Q: The target is the thiamine biosynthesis protein ThiS from Actinomycetota: MPVVRLHGPLRKLAGGGEHRLDGATVVDLLGALERARPAVAGWILDERGHVRRHLNVFVAGDYAEEDTPVADGDRVDVLQSISGGD

The starting binder is this nanobody: QVQLQESGGGLVQAGGSLRLTCALSERISSNSLVGWFRQPPGKEREFVASLVWGDGTPHYTDSVKGRFTISRDNAENTLYLQMNSLKTEDTAVYYCAAVVRVDSRKRIQNVYWGQGTQVTVSS

Structure prediction before any mutation:
Amino acid sequence: MPVVRLHGPLRKLAGGGEHRLDGATVVDLLGALERARPAVAGWILDERGHVRRHLNVFVAGDYAEEDTPVADGDRVDVLQSISGGD
Amino acid sequence: QVQLQESGGGLVQAGGSLRLTCALSERISSNSLVGWFRQPPGKEREFVASLVWGDGTPHYTDSVKGRFTISRDNAENTLYLQMNSLKTEDTAVYYCAAVVRVDSRKRIQNVYWGQGTQVTVSS
């Protein structure tokens, strides 16, 4: 399974920094995260199901778009540009 | 186009320190994400640290918290990574990266990478 790594405010809101979830693409995987962790629902994907513009996603250390395929064992880092504390 | 040039890598004993420098060839917007990634031998590249250029608030992967400090110097147009208390598992090629927003209202950005600098920590 891919591993989603959250940082900063999303990490606190989701109750943890690492989440093992199934998903064929970045957006599918992050949708699964929102369903598994309702507290982050709407904070990652917008109302139309797209990854929010201030989020920067890296798959296996490379910058990724929301439709980028995700393989088993991939590390997916979600980085955000939000002022304010951890 | 923004070019990124890393320097400061080398061979160091465990417990030692190194300071990595990433020179940016031109100014970038204040909402740009910048950071460091590393690729250990035989492993995929992994996130180390990041900040937003204008904000300066840093984020770190758990394994480097308290040991590494990311910072930038706007006047020198330079990103730094101060690495203290180095461990053998910190051995990797370190890359700096910049995600430069083209349009703040749309998800449009340019992504730039440096060529990498080798850090080797001997026991």

Where do they meet?

A: The nanobody's framework and CDR1 cover ThiS strand residues Asn56, Phe58 and Leu79. CDR2 reaches the target's tail around Ser81, while CDR3 lies by its Arg53 and Tyr63. Numbering is sequential along each chain, not an antibody scheme. All structures and binding outcomes here are computed predictions, with no assay behind them.

Q: What does the first round's mutation, Arg107→His in CDR3, do?

A: Arg107 hydrogen-bonds to the target's Tyr63 and the backbone of its Arg52 and Leu55. Predicted affinity falls sharply. Histidine only rests against ThiS Arg53, probably too short to bridge those partners, and binder Arg45 loses some contact with ThiS Gly61. The starting design remains the current lead.

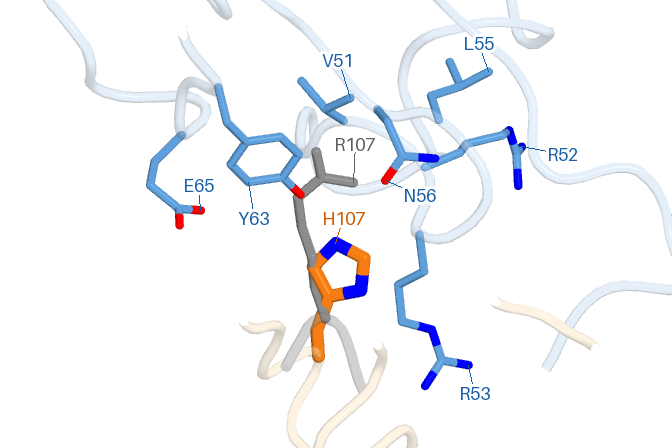
Arg107→His near ThiS Arg52, Arg53, Leu55 and Tyr63, with the old side chain gray, the new one orange and target residues blue. In every panel, a dashed line is a polar contact in that particular model; only those that persist from model to model count as bonds in the text.

Q: And Val52→Gln in CDR2?

A: Val52 lies against the target's Ser81. Predicted affinity holds steady, so valine stays. Glutamine adds packing and a backbone hydrogen bond at ThiS Ile82, perhaps offset by the cost of ordering a flexible side chain.

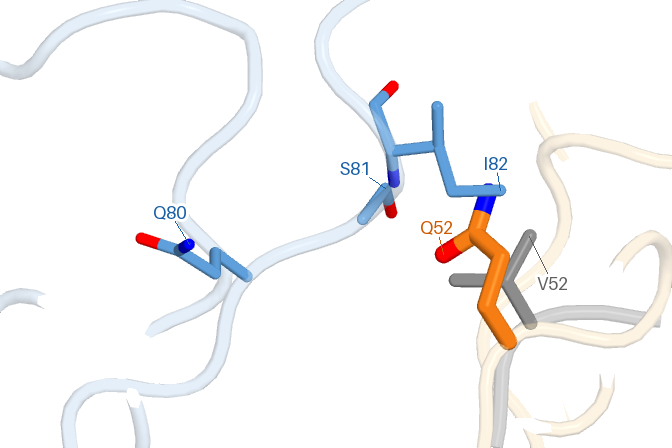
Val52→Gln beside ThiS Ser81 and Ile82.

Q: What about Leu33→Trp in CDR1?

A: Leu33 sits on the target's Asn56 and Leu79. Predicted affinity rises, and this becomes the current lead. Tryptophan covers ThiS Phe58, Leu79 and Ser81, a largely nonpolar patch that plausibly suits a hydrophobic side chain.

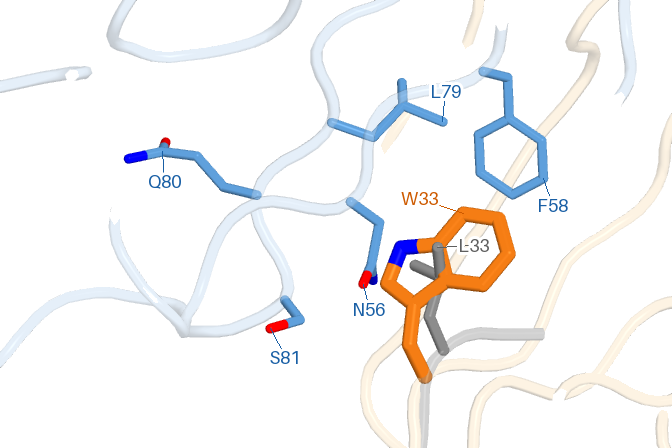
Leu33→Trp among ThiS Asn56, Phe58, Leu79 and Ser81.

Q: Next is Asp55→Ser + Arg105→Gly + Val111→Leu.

A: Asp55 touches ThiS Ser83, Arg105 hydrogen-bonds through its backbone to ThiS Arg53, and Val111 leans on ThiS Tyr63. Predicted affinity falls steeply, and the set is dropped. No reliable binding arrangement emerges, so neither new contacts nor a culprit can be named.

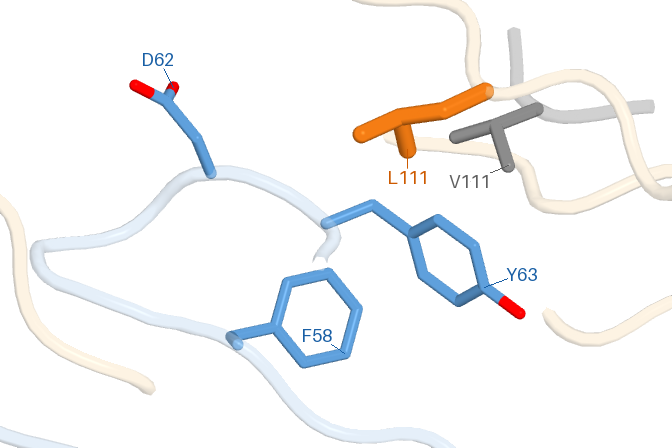
Val111→Leu near ThiS Phe58 and Tyr63.

Q: How does Thr57→Glu + Val99→Thr + Arg101→Asp fare?

A: On the target, Thr57 grazes Ser83, Val99 contacts Asn56 and Tyr63, and Arg101 hydrogen-bonds to the Arg53 backbone. There is a large fall in predicted affinity, and none is kept. The complex is too uncertain to read, though added negative charge or a more polar position 99 might contribute.

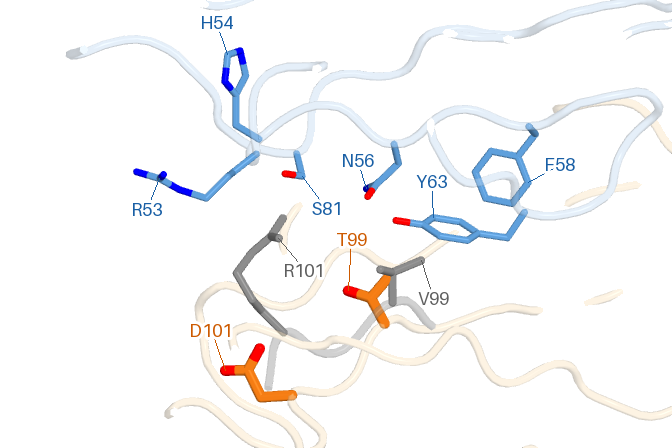
Arg101→Asp and Val99→Thr, laid onto the earlier design's pose, near ThiS Arg53, Asn56 and Tyr63.

Q: And Asp55→His + Arg101→Phe?

A: Asp55 rests on ThiS Ser83, and Arg101 bonds to the ThiS Arg53 backbone. Predicted affinity falls a long way, so both are discarded. Histidine merely brushes the target's Ser83, and phenylalanine its Arg53 and Ser81. Losing arginine's hydrogen bond may matter, but neither mutation is tested alone.

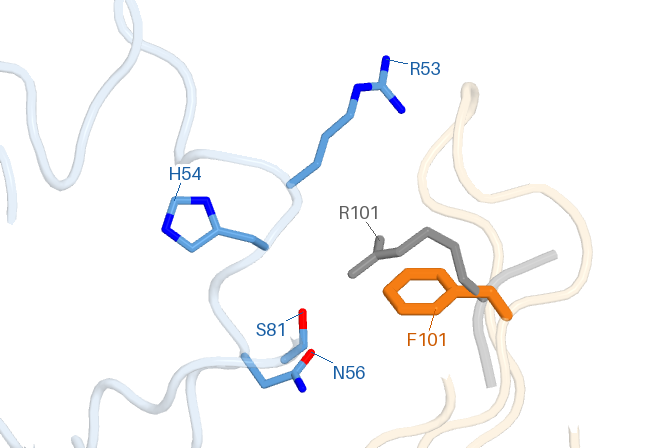
Arg101→Phe near ThiS Arg53 and Ser81.

Q: What happens with Asp103→Ser?

A: This CDR3 aspartate has no lasting contact with the target. Predicted affinity is essentially unchanged, and Asp103 remains. Serine makes no stable contact either, which likely explains the indifference.

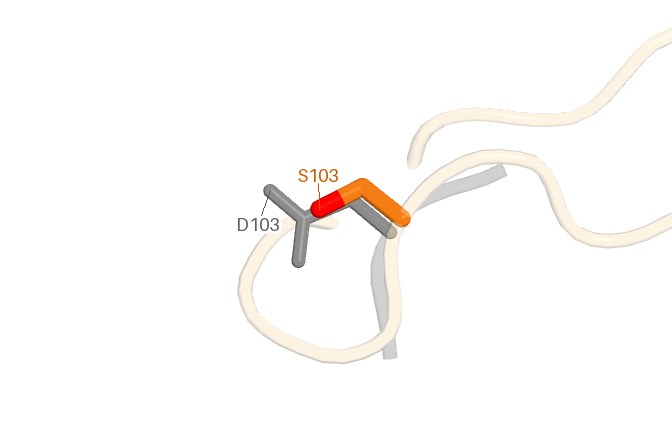
Asp103→Ser, with no target residue close enough to draw.

Q: And next door, Ser104→Pro?

A: Ser104 only skims ThiS Arg53. The mutation leaves predicted affinity about level and is not adopted. Proline skims the same residue, while binder Arg107 loses its bonds to the target's Arg52 and Leu55 backbone, suggesting those particular bonds are dispensable.

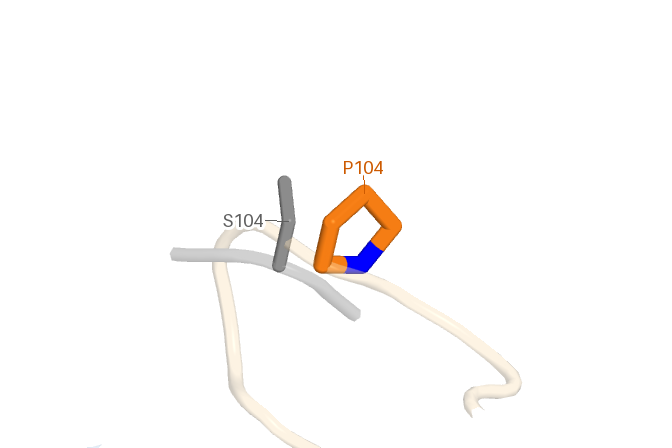
Ser104→Pro, with no target residue within drawing range.

Q: What does Lys106→Arg do?

A: Lys106 has slight contact with ThiS Arg53. Predicted affinity hardly moves, so lysine stays. Arginine preserves the charge and finds no steady partner, as might be expected at the interface's edge.

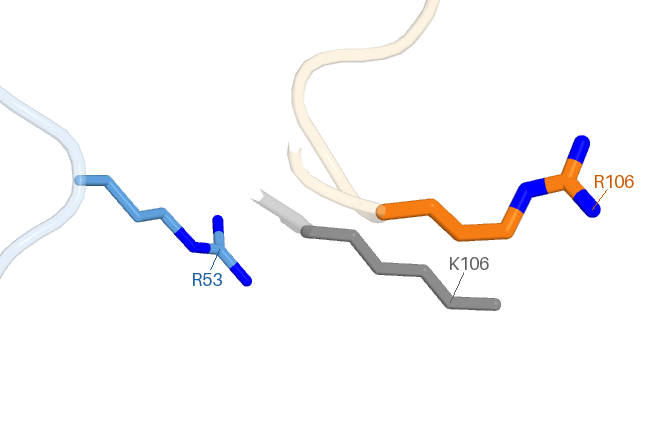
Lys106→Arg near ThiS Arg53.

Q: How about Asn31→Asp + His59→Asn + Gln109→Lys?

A: Asn31 has no consistent partner, His59 grazes ThiS Gly8, and Gln109 packs against and hydrogen-bonds to ThiS Tyr63. Predicted affinity rises, and all three enter the current lead. Asp31 lightly touches the target's Ser81, and Asn59 its His7 and Gly8. Lys109 bonds to ThiS Asn56 and the backbone of Arg53 and Leu55, while binder Arg105 and Arg107 give up their bonds to that stretch. Lysine's amino group suits clustered oxygen acceptors, but the credit belongs to the set.

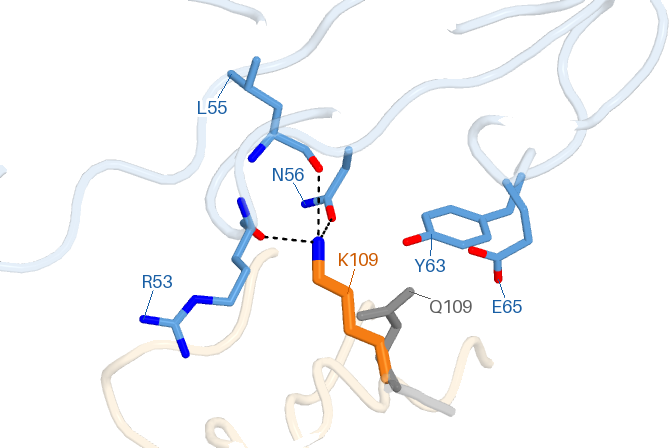
Gln109→Lys among ThiS Arg53, Leu55, Asn56 and Tyr63.

Q: Then Val52→Thr + Lys106→Ser?

A: Val52 now lies on ThiS Ser81 and Ile82, and Lys106 has no stable contact. The pair makes predicted affinity rise and is carried forward. Thr52 packs against the target's Ile82 and hydrogen-bonds to its backbone, while Ser106 brushes its Arg53. Binder Arg107 gains a salt bridge to ThiS Glu66 and a bond to the Val51 backbone, though binder Arg101 nears the like-charged Arg53. Glutamine made a similar Ile82 bond without benefit, so that bond may not explain the gain.

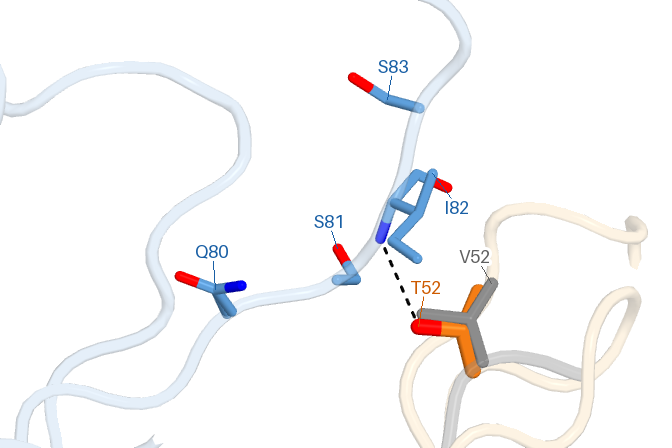
Val52→Thr beside ThiS Ser81, Ile82 and Ser83.

Q: What comes of Asp31→Gly + Arg105→Leu?

A: Asp31 skims the target's Ser81 through Ser83, and Arg105 skims its Arg53. Predicted affinity stays about the same, and so does the current lead. Gly31 grazes ThiS Ser81, and Leu105 bonds to ThiS Arg53 through its backbone. Neither original side chain seems to contribute much.

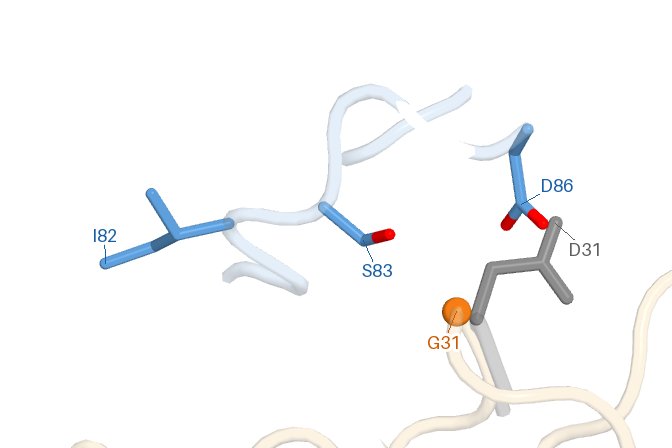
Asp31→Gly near ThiS Ile82 and Ser83.

Q: And Asp55→Thr?

A: Asp55 now only just reaches ThiS Ile82. No real shift in predicted affinity follows, so aspartate is retained. Threonine is equally peripheral. Binder Asp31 gains a backbone bond to ThiS Ser81, and binder Arg107 a salt bridge to ThiS Asp46, without evident benefit.

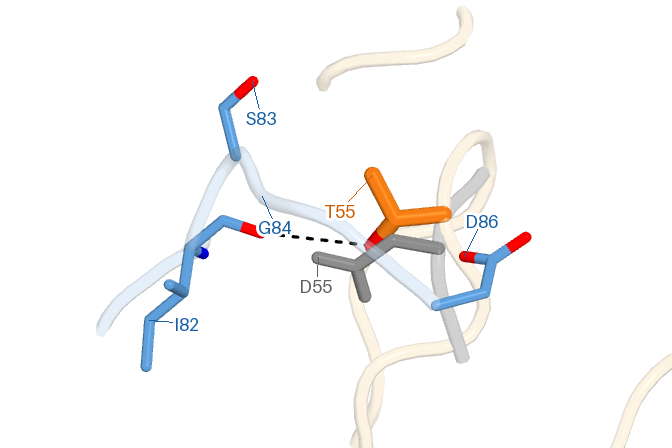
Asp55→Thr near ThiS Ile82 and Ser83.

Q: What about Trp33→Ser?

A: Trp33 covers the target's Phe58, Leu79 and Ser81. Predicted affinity falls, and serine is passed over. It hydrogen-bonds to ThiS Asn56, and binder Asp31 bonds to ThiS Ser81, but these apparently cannot replace the lost nonpolar packing.

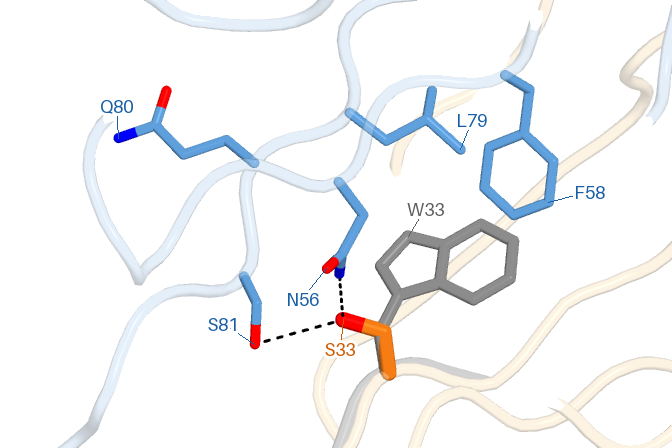
Trp33→Ser among ThiS Asn56, Phe58 and Leu79.

Q: How does Arg107→Lys + Lys109→Arg turn out?

A: Arg107 lies against ThiS His50 and Arg53, bonds to the Val51 backbone and pairs with Glu66. Lys109 bonds to the target's Arg53, Leu55 and Asn56. With the swap, predicted affinity falls, so it is dropped. Arg109 keeps lysine's bonds and adds ThiS Tyr63, but Lys107 merely grazes ThiS His50. Together with the histidine result, this suggests position 107 needs arginine's long, branching reach, though the swap does not isolate it.

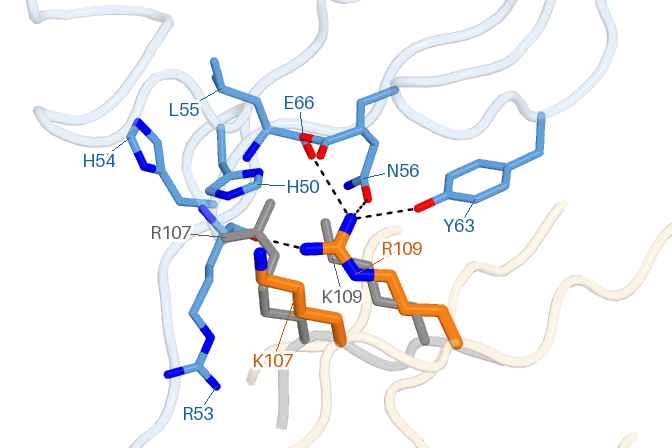
Lys109→Arg and Arg107→Lys near ThiS His50, Arg53, Asn56 and Glu66.

Q: And Trp33→Leu?

A: Trp33 still sits over ThiS Phe58, Leu79 and Ser81. Predicted affinity rises, and the original leucine returns to the current lead. It now touches all of those plus ThiS Asn56. Binder Val99 shifts from the target's Asn56 to its Phe58, binder Phe47 gains ThiS Asp77, and binder Asp31 makes a backbone bond to ThiS Ser81. Since tryptophan was favored earlier, the best size of hydrophobic side chain probably depends on the surrounding mutations.

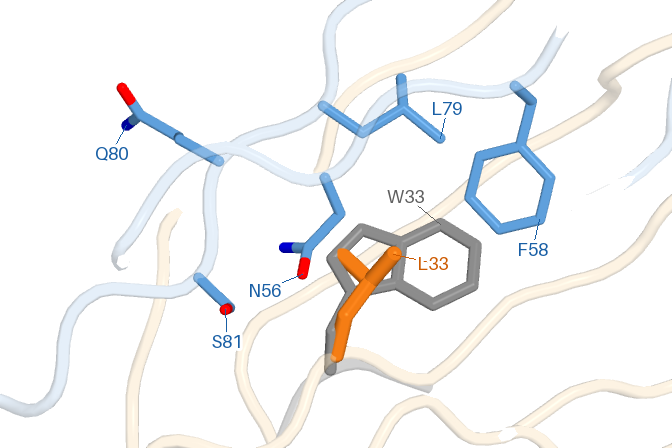
Trp33→Leu among ThiS Asn56, Phe58, Leu79 and Ser81.

Q: What does Ser30→Arg do?

A: Ser30 brushes ThiS Ser83. Predicted affinity is little changed, and serine stays. Arginine hydrogen-bonds to that residue, but a bond at this probably exposed edge may gain little over bonding to water.

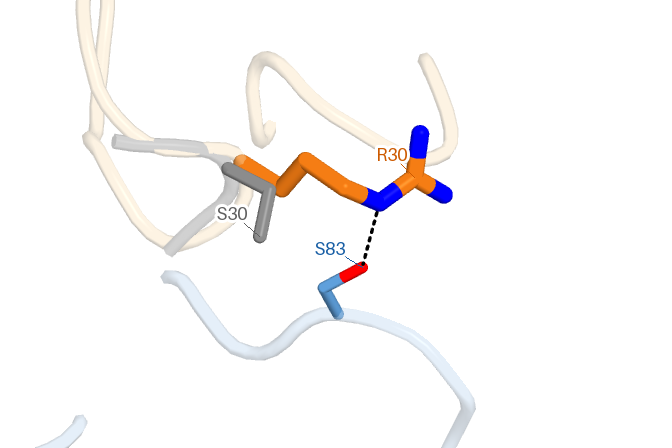
Ser30→Arg beside ThiS Ser83.

Q: And Thr52→Tyr?

A: Thr52 contacts the target's Ser81 and Ile82 and bonds to the Ile82 backbone. Predicted affinity comes out about even, so threonine is kept. Tyrosine spreads over ThiS Ser81 through Ser83 but lacks the hydrogen bond, and binder Leu33 loses ThiS Phe58. The changes may cancel.

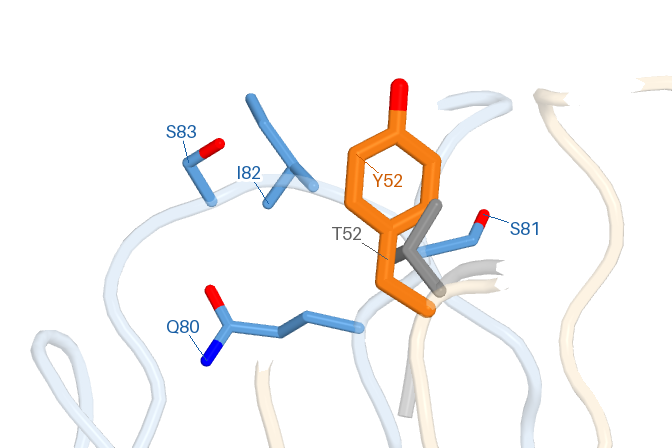
Thr52→Tyr along ThiS Ser81, Ile82 and Ser83.

Q: Which design is best overall?

A: It carries Asn31→Asp + Val52→Thr + His59→Asn + Lys106→Ser + Gln109→Lys. Its predicted affinity is far above the starting design's, and its interface is modelled with confidence.

Its sequence is: QVQLQESGGGLVQAGGSLRLTCALSERISSDSLVGWFRQPPGKEREFVASLTWGDGTPNYTDSVKGRFTISRDNAENTLYLQMNSLKTEDTAVYYCAAVVRVDSRSRIKNVYWGQGTQVTVSS

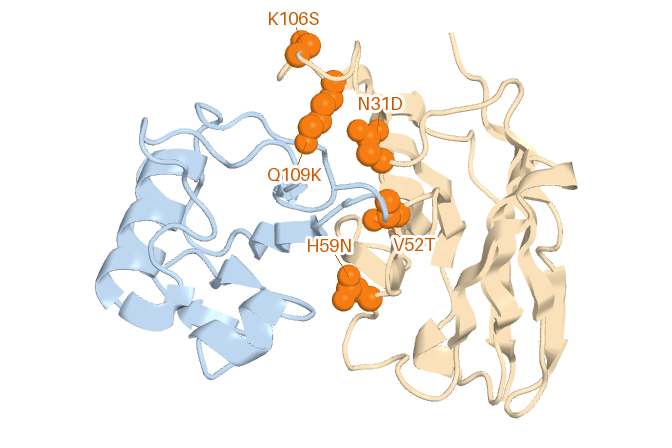
The whole final complex, with ThiS pale blue, the nanobody pale orange and side chains that differ from the start as orange spheres.

Q: So what does this target want from a binder?

A: The predictions favor a hydrophobic residue at binder position 33, over ThiS Phe58 and Leu79, with leucine preferred in the final setting. Around it, binder Phe37, Phe47, Val99, Val111 and Trp113 cover the face that includes the target's Tyr63. Binder Arg45, Glu46 and Asp62 form salt bridges with ThiS Asp62, Arg75 and Arg11, respectively, although these framework positions go untested.

In CDR3, the predictions favor arginine at 107, reaching the target's Asp46, Glu66 and Val51 backbone, and a long hydrogen-bond donor such as lysine at 109, facing its Arg53, Leu55 and Asn56. Along the target's tail, binder position 52 accepts varied side chains, and extra hydrogen bonds there or at position 30 bring no clear gain alone. Binder positions 103 to 106 tolerate several substitutions.

They argue against a small polar residue at 33 and against replacing Arg107. Arg101 also looks safer left alone, though it only ever changes alongside other mutations.